# Fitting a minibinder to an acetyltransferase surface

How do you cover exposed aromatic and aliphatic side chains while satisfying the polar and charged groups around them? That is the problem posed by this site on a maltose/galactoside acetyltransferase domain-containing protein from Actinomycetes. All structures and binding outcomes here are computed, with no affinity measurements behind them.

The target sequence: MYVRTPEFARHAERIAEVTDATSRLNVLPFSDSEGRAELLSVVFGGPLPESVTIYPPFFTEYGLNTTFGERVFVNQGCTFMDKGGIRIGDRVMIAPKVSLITGGHPLPLAERREYLSFAPVVIEDDVWIGTAAVVTQGVTIGAGSVVAAGAVVTRDVPAGTVVAGVPARVIKTAG

The starting 73-residue binder: SNFSGGLSDYEKMMIELAEAMIKMMRDPKKRDLVDPGNLTEDSADAFLAFLKENGEDFTREQVKIFFKEELKF

Modelled complex:
């Protein structure tokens, strides 16, 4: 996405809108379940499935490119940078302070200020993402996998595996 | 610089408990015994019973640490 375009300006307007919504969400008393649902509907562009729980604080830059399956749990302090798309399957468990990152600047200095690059993050069914893990753009985490706390996931995770470390590597089959 | 050292006993415990919770959430007979959005002492008892059924020998205290650190307890 090139930065000096009408498309970029429309995204900037949405970023401001969603940032206002999350700022309000993140100071709202948790007991105000109706207020939380209303603000989360603004954040994601529609109602979440009833079986999806998100504990504030929650951060996103866009919100409209995230989809959830059923029985998803998102703990406190998570960041979904979702311009490139985030798809979350059924029964996914996301621990505190997890970052799902779909965008970035190109590495070459001459290009770095000219455009942003995006690639989707896909979290398949029954995945567990441990505290403070980071998932970078274009990664698919295969079904039933465990991402250990503090891992930085830069490559696809095969289904049914446990990954750990920086960068994350498969350390065993899940089971 | 890979994270290639052996995992601590704590890290292994947390991974094993996560694996077991995944199994519990996939089992239609068991998954409604624990609500990750509303964990209670009964949730800890239910998960501990599931662990014992599957041959896992964790203490109630270890389960509660897992709930507190990875879920909401």
């Amino acid at each position: 996405m090139y930065v000096r375009t009408p498309e970029f300006a429309r995204h900037a307007e949405r970023i401001a809108e969603v940032t206002d919504a999350t700022s309000r969400l993140n100071v709202l008393p948790f007991s105000d379940s109706e207020g939380r649902a209303e603000l989360l509907s603004v954040v994601f562009g529609g109602p979440l499935p009833e079986s999806v729980t998100i504990y504030p604080p929650f951060f996103t830059e866009y919100g409209l490119n995230t989809t959830f399956g059923e029985r998803v749990f998102v703990n406190q302090g998570c960041t979904f940078m979702d311009k490139g798309g985030i798809r979350i399957g059924d029964r996914v468990m996301i621990a505190p302070k997890v970052s799902l990152i779909t965008g970035g600047h190109p590495l070459p200095l001459a290009e770095r200020r000219e455009y942003l690059s995006f690639a989707p993050v896909v979290i398949e069914d029954d995945v567990w993402i441990g505290t403070a893990a980071v998932v970078t753009q274009g990664v698919t985490i295969g079904a039933g996998s465990v991402v250990a706390a503090g891992a930085v996931v830069t490559r696809d995770v095969p289904a049914g595996t446990v990954v750990a470390g920086v960068p994350a590597r498969v350390i065993k089959t899940a089971g | 610089s890979n994270f290639s050292g052996g995992l601590s006993d704590y890290e292994k415990m947390m991974i094993e408990l996560a694996e077991a919770m995944i199994k519990m959430m996939r089992d239609p007979k068991k998954r409604d015994l624990v609500d990750p959005g509303n964990l209670t002492e009964d949730s800890a008892d239910a998960f501990l019973a599931f662990l014992k059924e599957n041959g896992e020998d964790f203490t109630r205290e270890q389960v509660k640490i897992f709930f507190k650190e990875e879920l909401k307890f």

Each mutant is compared with the parent sequence, meaning the best design up to that point.

## Around the aromatic patch

What does G37→L do in the binder's middle loop?

Prediction: Computed binding drops sharply. The glycine backbone hydrogen-bonds to target Y55, whereas the leucine mutant has no reliable docking arrangement. The loop may need glycine's small size or backbone freedom.

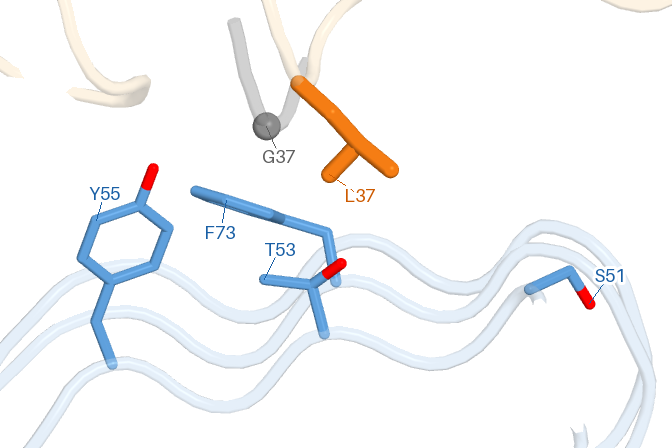
G37→L near target S51, T53, Y55 and F73, with the old residue gray, the new one orange and target residues blue. The close-ups each come from a single predicted structure, whose polar contacts are dashed; only those that persist from model to model count as bonds in the text.

How does M21→K fare in helix 1?

Prediction: It underperforms badly in silico. Methionine rests against target W128, and with lysine the binder's placement becomes uncertain. Partly burying a charge probably costs too much.

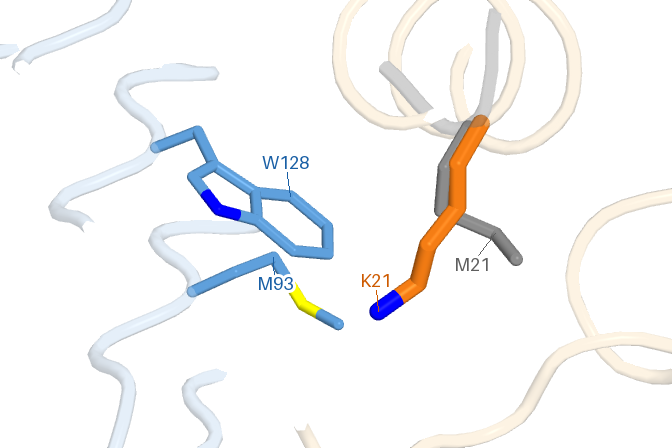
M21→K, overlaid on the parent's pose, beside target M93 and W128.

What about I22→Q, one position along?

Prediction: The modelled interaction gets much weaker. Isoleucine also lies against target W128, and the mutant yields no convincing complex. A polar amide is likely a poor replacement for branched hydrocarbon beside this ring.

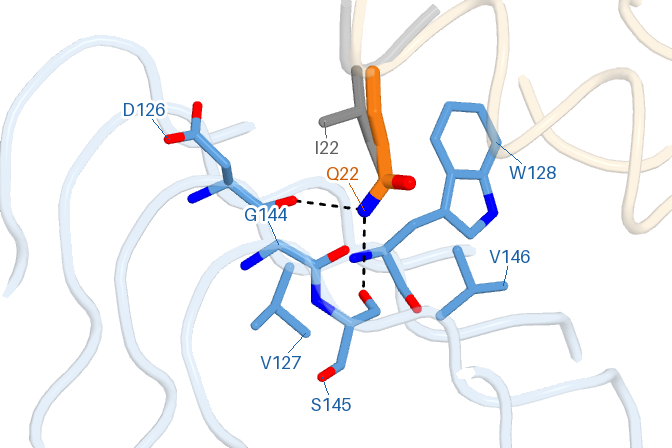
I22→Q with target D126, W128 and V146 among its neighbours.

What happens with K72→W in the C-terminal loop?

Prediction: Computed binding falls steeply. Lysine leans on target Y55 and hydrogen-bonds to target Q76, while tryptophan leaves the docking unresolved. A bulky ring may be unable to combine packing with polar reach in the same way.

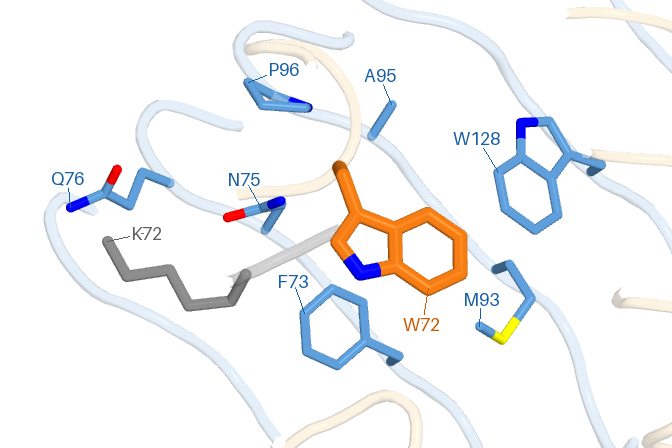
K72→W, overlaid on the parent's pose, near target F73, N75 and Q76.

## Toward the binder's two ends

How does E70→N in helix 3 compare?

Prediction: The modelled interaction gets stronger, and this mutant becomes the parent sequence. Asparagine gives up glutamate's hydrogen bonds to target W128 and T131, but keeps the packing against W128 and the backbone hydrogen bond to target N75.

Elsewhere, binder M21 and M25 gain contact with target M93, and binder K72 with target F73, while binder L71 loses its backbone bond to target N75. The shorter, neutral side chain may let the binder settle into better nonpolar packing.

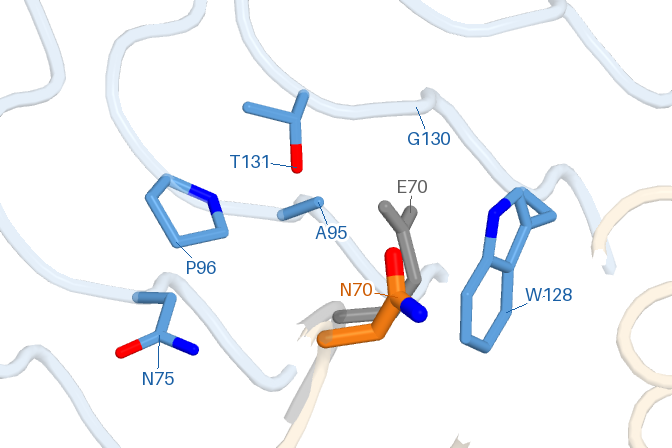
E70→N among target N75, A95, P96, W128 and T131.

With N70 in place, what does F3→L do in the N-terminal loop?

Prediction: Computed binding goes down a long way. Phenylalanine only grazes target V166, and leucine makes no lasting contact. Binder R31 gains a backbone hydrogen bond to target R71, but binder K72 loses its hydrogen bonds to target N75 and Q76 and its packing on Q76. Those distant losses may matter, since the local contacts do not explain the drop.

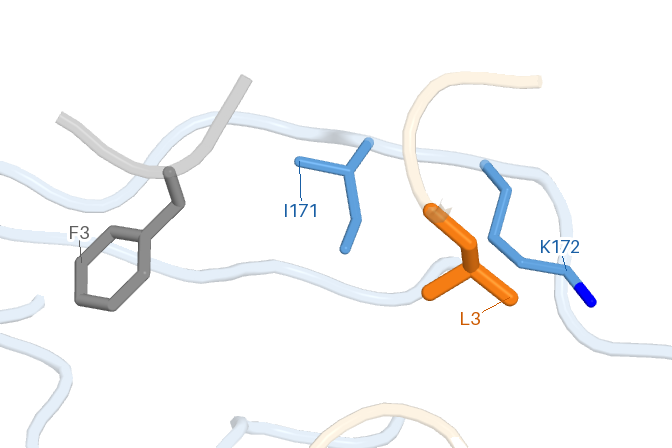
F3→L near target I171 and K172, with the parent binder overlaid on the mutant's pose.

## The loops and the polar rim

What follows from D32→E in the middle loop?

Prediction: The mutant underperforms by a wide margin in silico. Aspartate forms a salt bridge with target R71, yet glutamate gives no dependable complex. The charge is unchanged, so side-chain length probably matters.

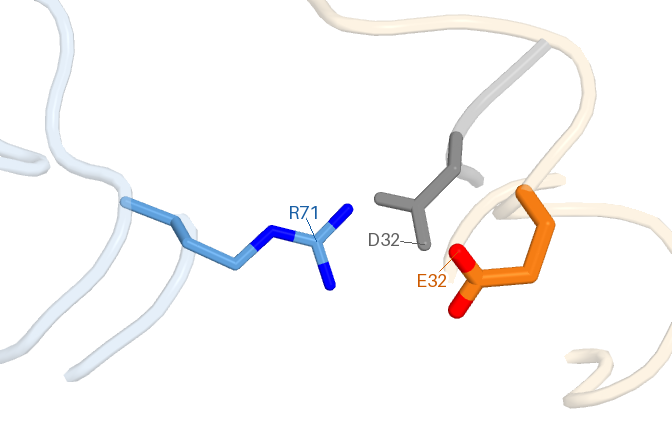
D32→E beside target R71.

How does the C-terminal loop respond to K72→M?

Prediction: A much weaker modelled interaction results. In this parent, lysine lies against target Y55, F73 and Q76 and hydrogen-bonds to N75 and Q76. The mutant cannot be placed with confidence. Methionine and tryptophan both lack lysine's charged amino tip, which suggests that packing alone is insufficient.

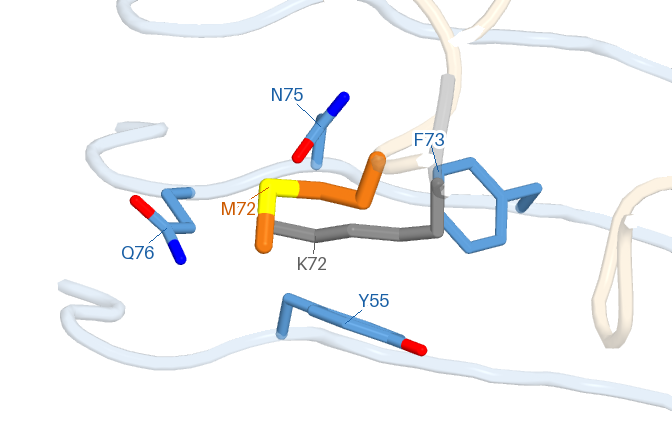
K72→M among target Y55, F73, N75 and Q76.

What is the effect of P36→E in the middle loop?

Prediction: Computed binding plunges. Proline sits against target F73, and glutamate leaves no clear binding mode. The substitution brings charge toward a nonpolar patch and frees the backbone, either of which could hurt.

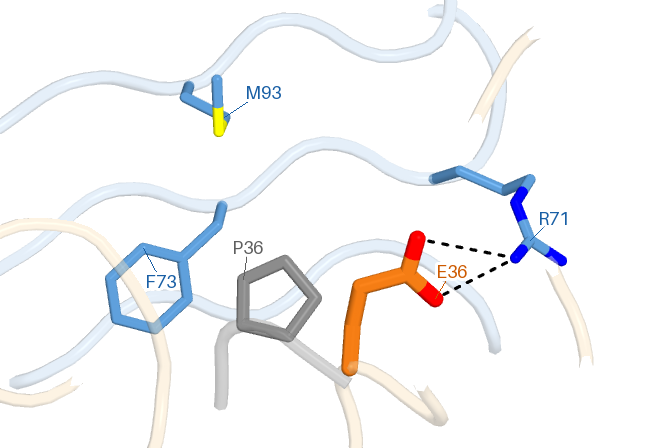
P36→E near target R71, F73 and M93.

In the same loop, how does D32→V fare?

Prediction: The modelled interaction weakens greatly. Valine cannot reproduce the salt bridge to target R71, and the docking becomes uncertain. Together with the glutamate result, this suggests that the position needs both a short side chain and a negative charge.

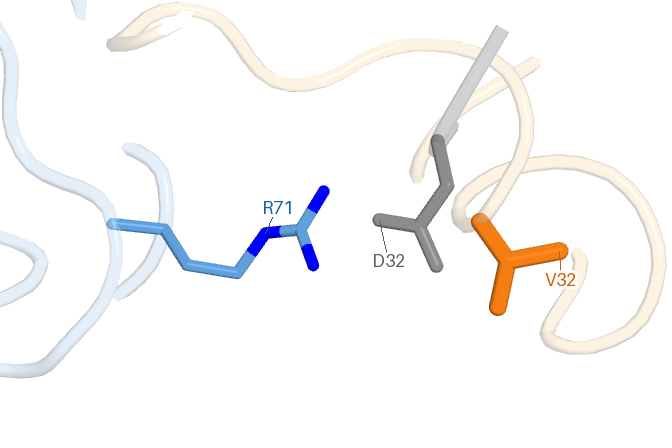
D32→V beside target R71.

Back in helix 1, what does I22→H do?

Prediction: It falls far short of the parent sequence in silico. Isoleucine now touches target D126 as well as W128, while histidine produces no trustworthy fit. Like glutamine, it is more polar and differently shaped, so an aliphatic side chain seems preferred.

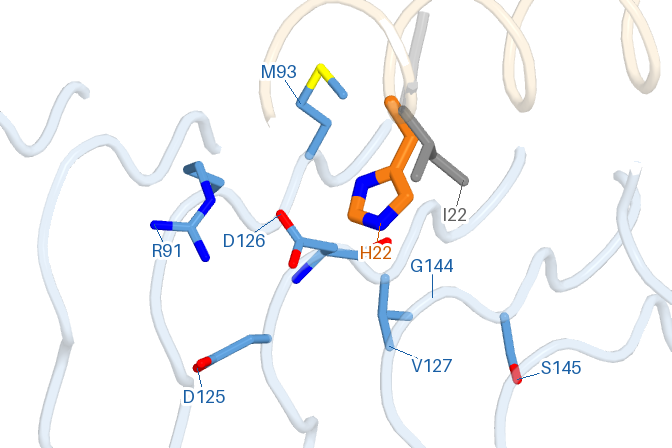
I22→H, overlaid on the parent's pose, near target R91, M93 and D126.

What about D32→F in the middle loop?

Prediction: Computed binding is far lower. Aromatic rings can stack with arginine, but trading the salt bridge to target R71 for phenylalanine gives no credible complex. All three replacements point toward aspartate's particular combination of size and charge.

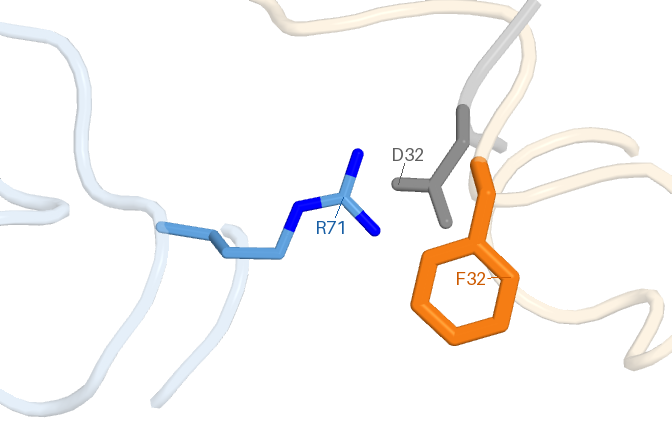
D32→F beside target R71.

Next door, what comes of the charge reversal R31→E?

Prediction: The modelled interaction gets far weaker. Binder R31 sits close to the like charges of target R71 and R91, so glutamate looks complementary, yet the mutant finds no well-defined placement. These contacts do not explain the result. One possibility is that an acid beside binder D32 disturbs the loop.

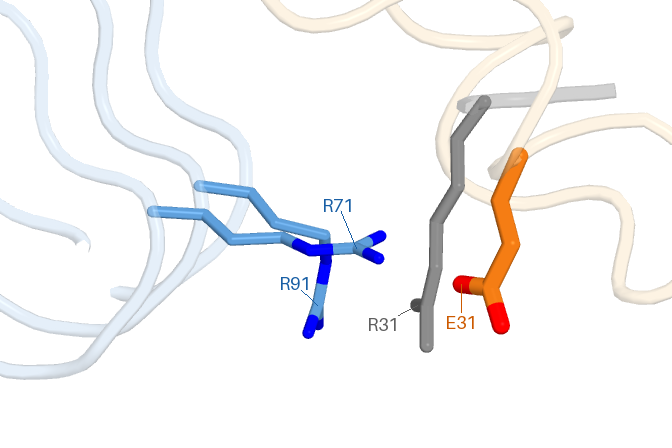
R31→E near target R71 and R91.

## Helix 1 and the middle loop

How does E19→I in helix 1 change things?

Prediction: Computed binding goes up, and I19 joins N70 in the parent sequence. Glutamate makes a salt bridge to target K172, hydrogen-bonds to the backbone of target G175 and touches target A174. Isoleucine keeps only the A174 contact.

However, binder E16 takes over the salt bridge to target K172, and binder F3 gains packing against target I171 and K172. The benefit plausibly comes from adding nonpolar contact while a neighbour preserves the charge pairing.

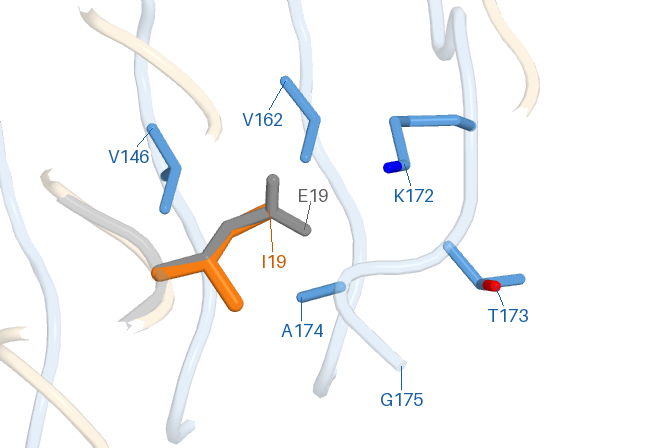
E19→I among target V146, V162, K172, A174 and G175.

On this parent, what does the loop substitution P36→V do?

Prediction: It underperforms heavily in silico. Proline's contact with target F73 gives way to an unresolved complex. Since nonpolar valine and charged glutamate both fare poorly, proline's ring shape or backbone restraint is probably what counts.

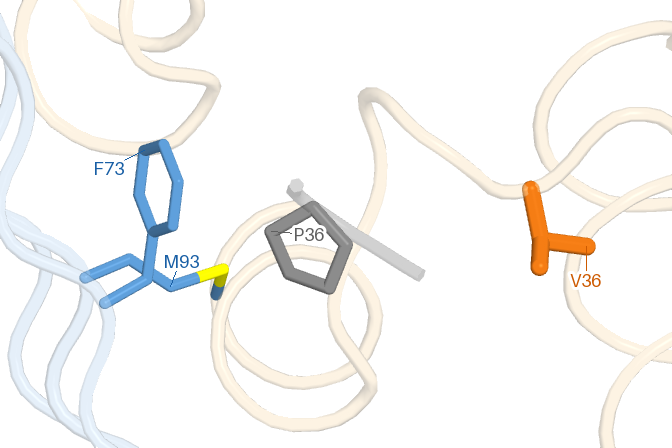
P36→V, overlaid on the parent's pose, near target F73 and M93.

## The whole interface

The best design carries E19→I/E70→N and far outperforms the starting binder in silico, with a confidently predicted interface.

Its sequence: SNFSGGLSDYEKMMIELAIAMIKMMRDPKKRDLVDPGNLTEDSADAFLAFLKENGEDFTREQVKIFFKENLKF

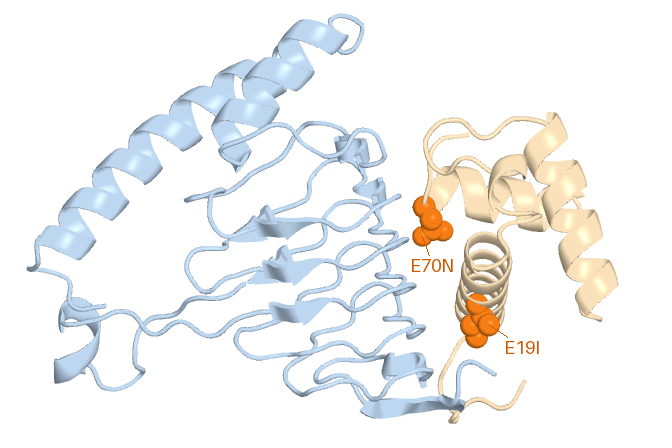
The final complex, with the target pale blue, the binder pale orange and the E19→I/E70→N side chains as orange spheres.

The predictions favor a largely nonpolar cover over target W128, built from binder A18, M21, I22, F66 and L71, with a short, neutral N70 alongside. Binder M21 and M25 extend that cover to target M93. Further along, binder I15 meets target A148 and V162, binder I19 meets target A174, and binder F3 and L7 meet target I171.

Around this core, the favored design pairs binder D32 with target R71, binder R26 with target D126, and binder E16 with target K172. Its loops keep a rigid P36, a small G37 and a K72 that both packs and donates hydrogen bonds.

The predictions argue against charge at binder position 21, polar groups at 22, and replacing F3 with leucine. They also discourage swaps at 32, 36, 37 and 72, and reversing the charge of binder R31, however reasonable that looks from its neighbours.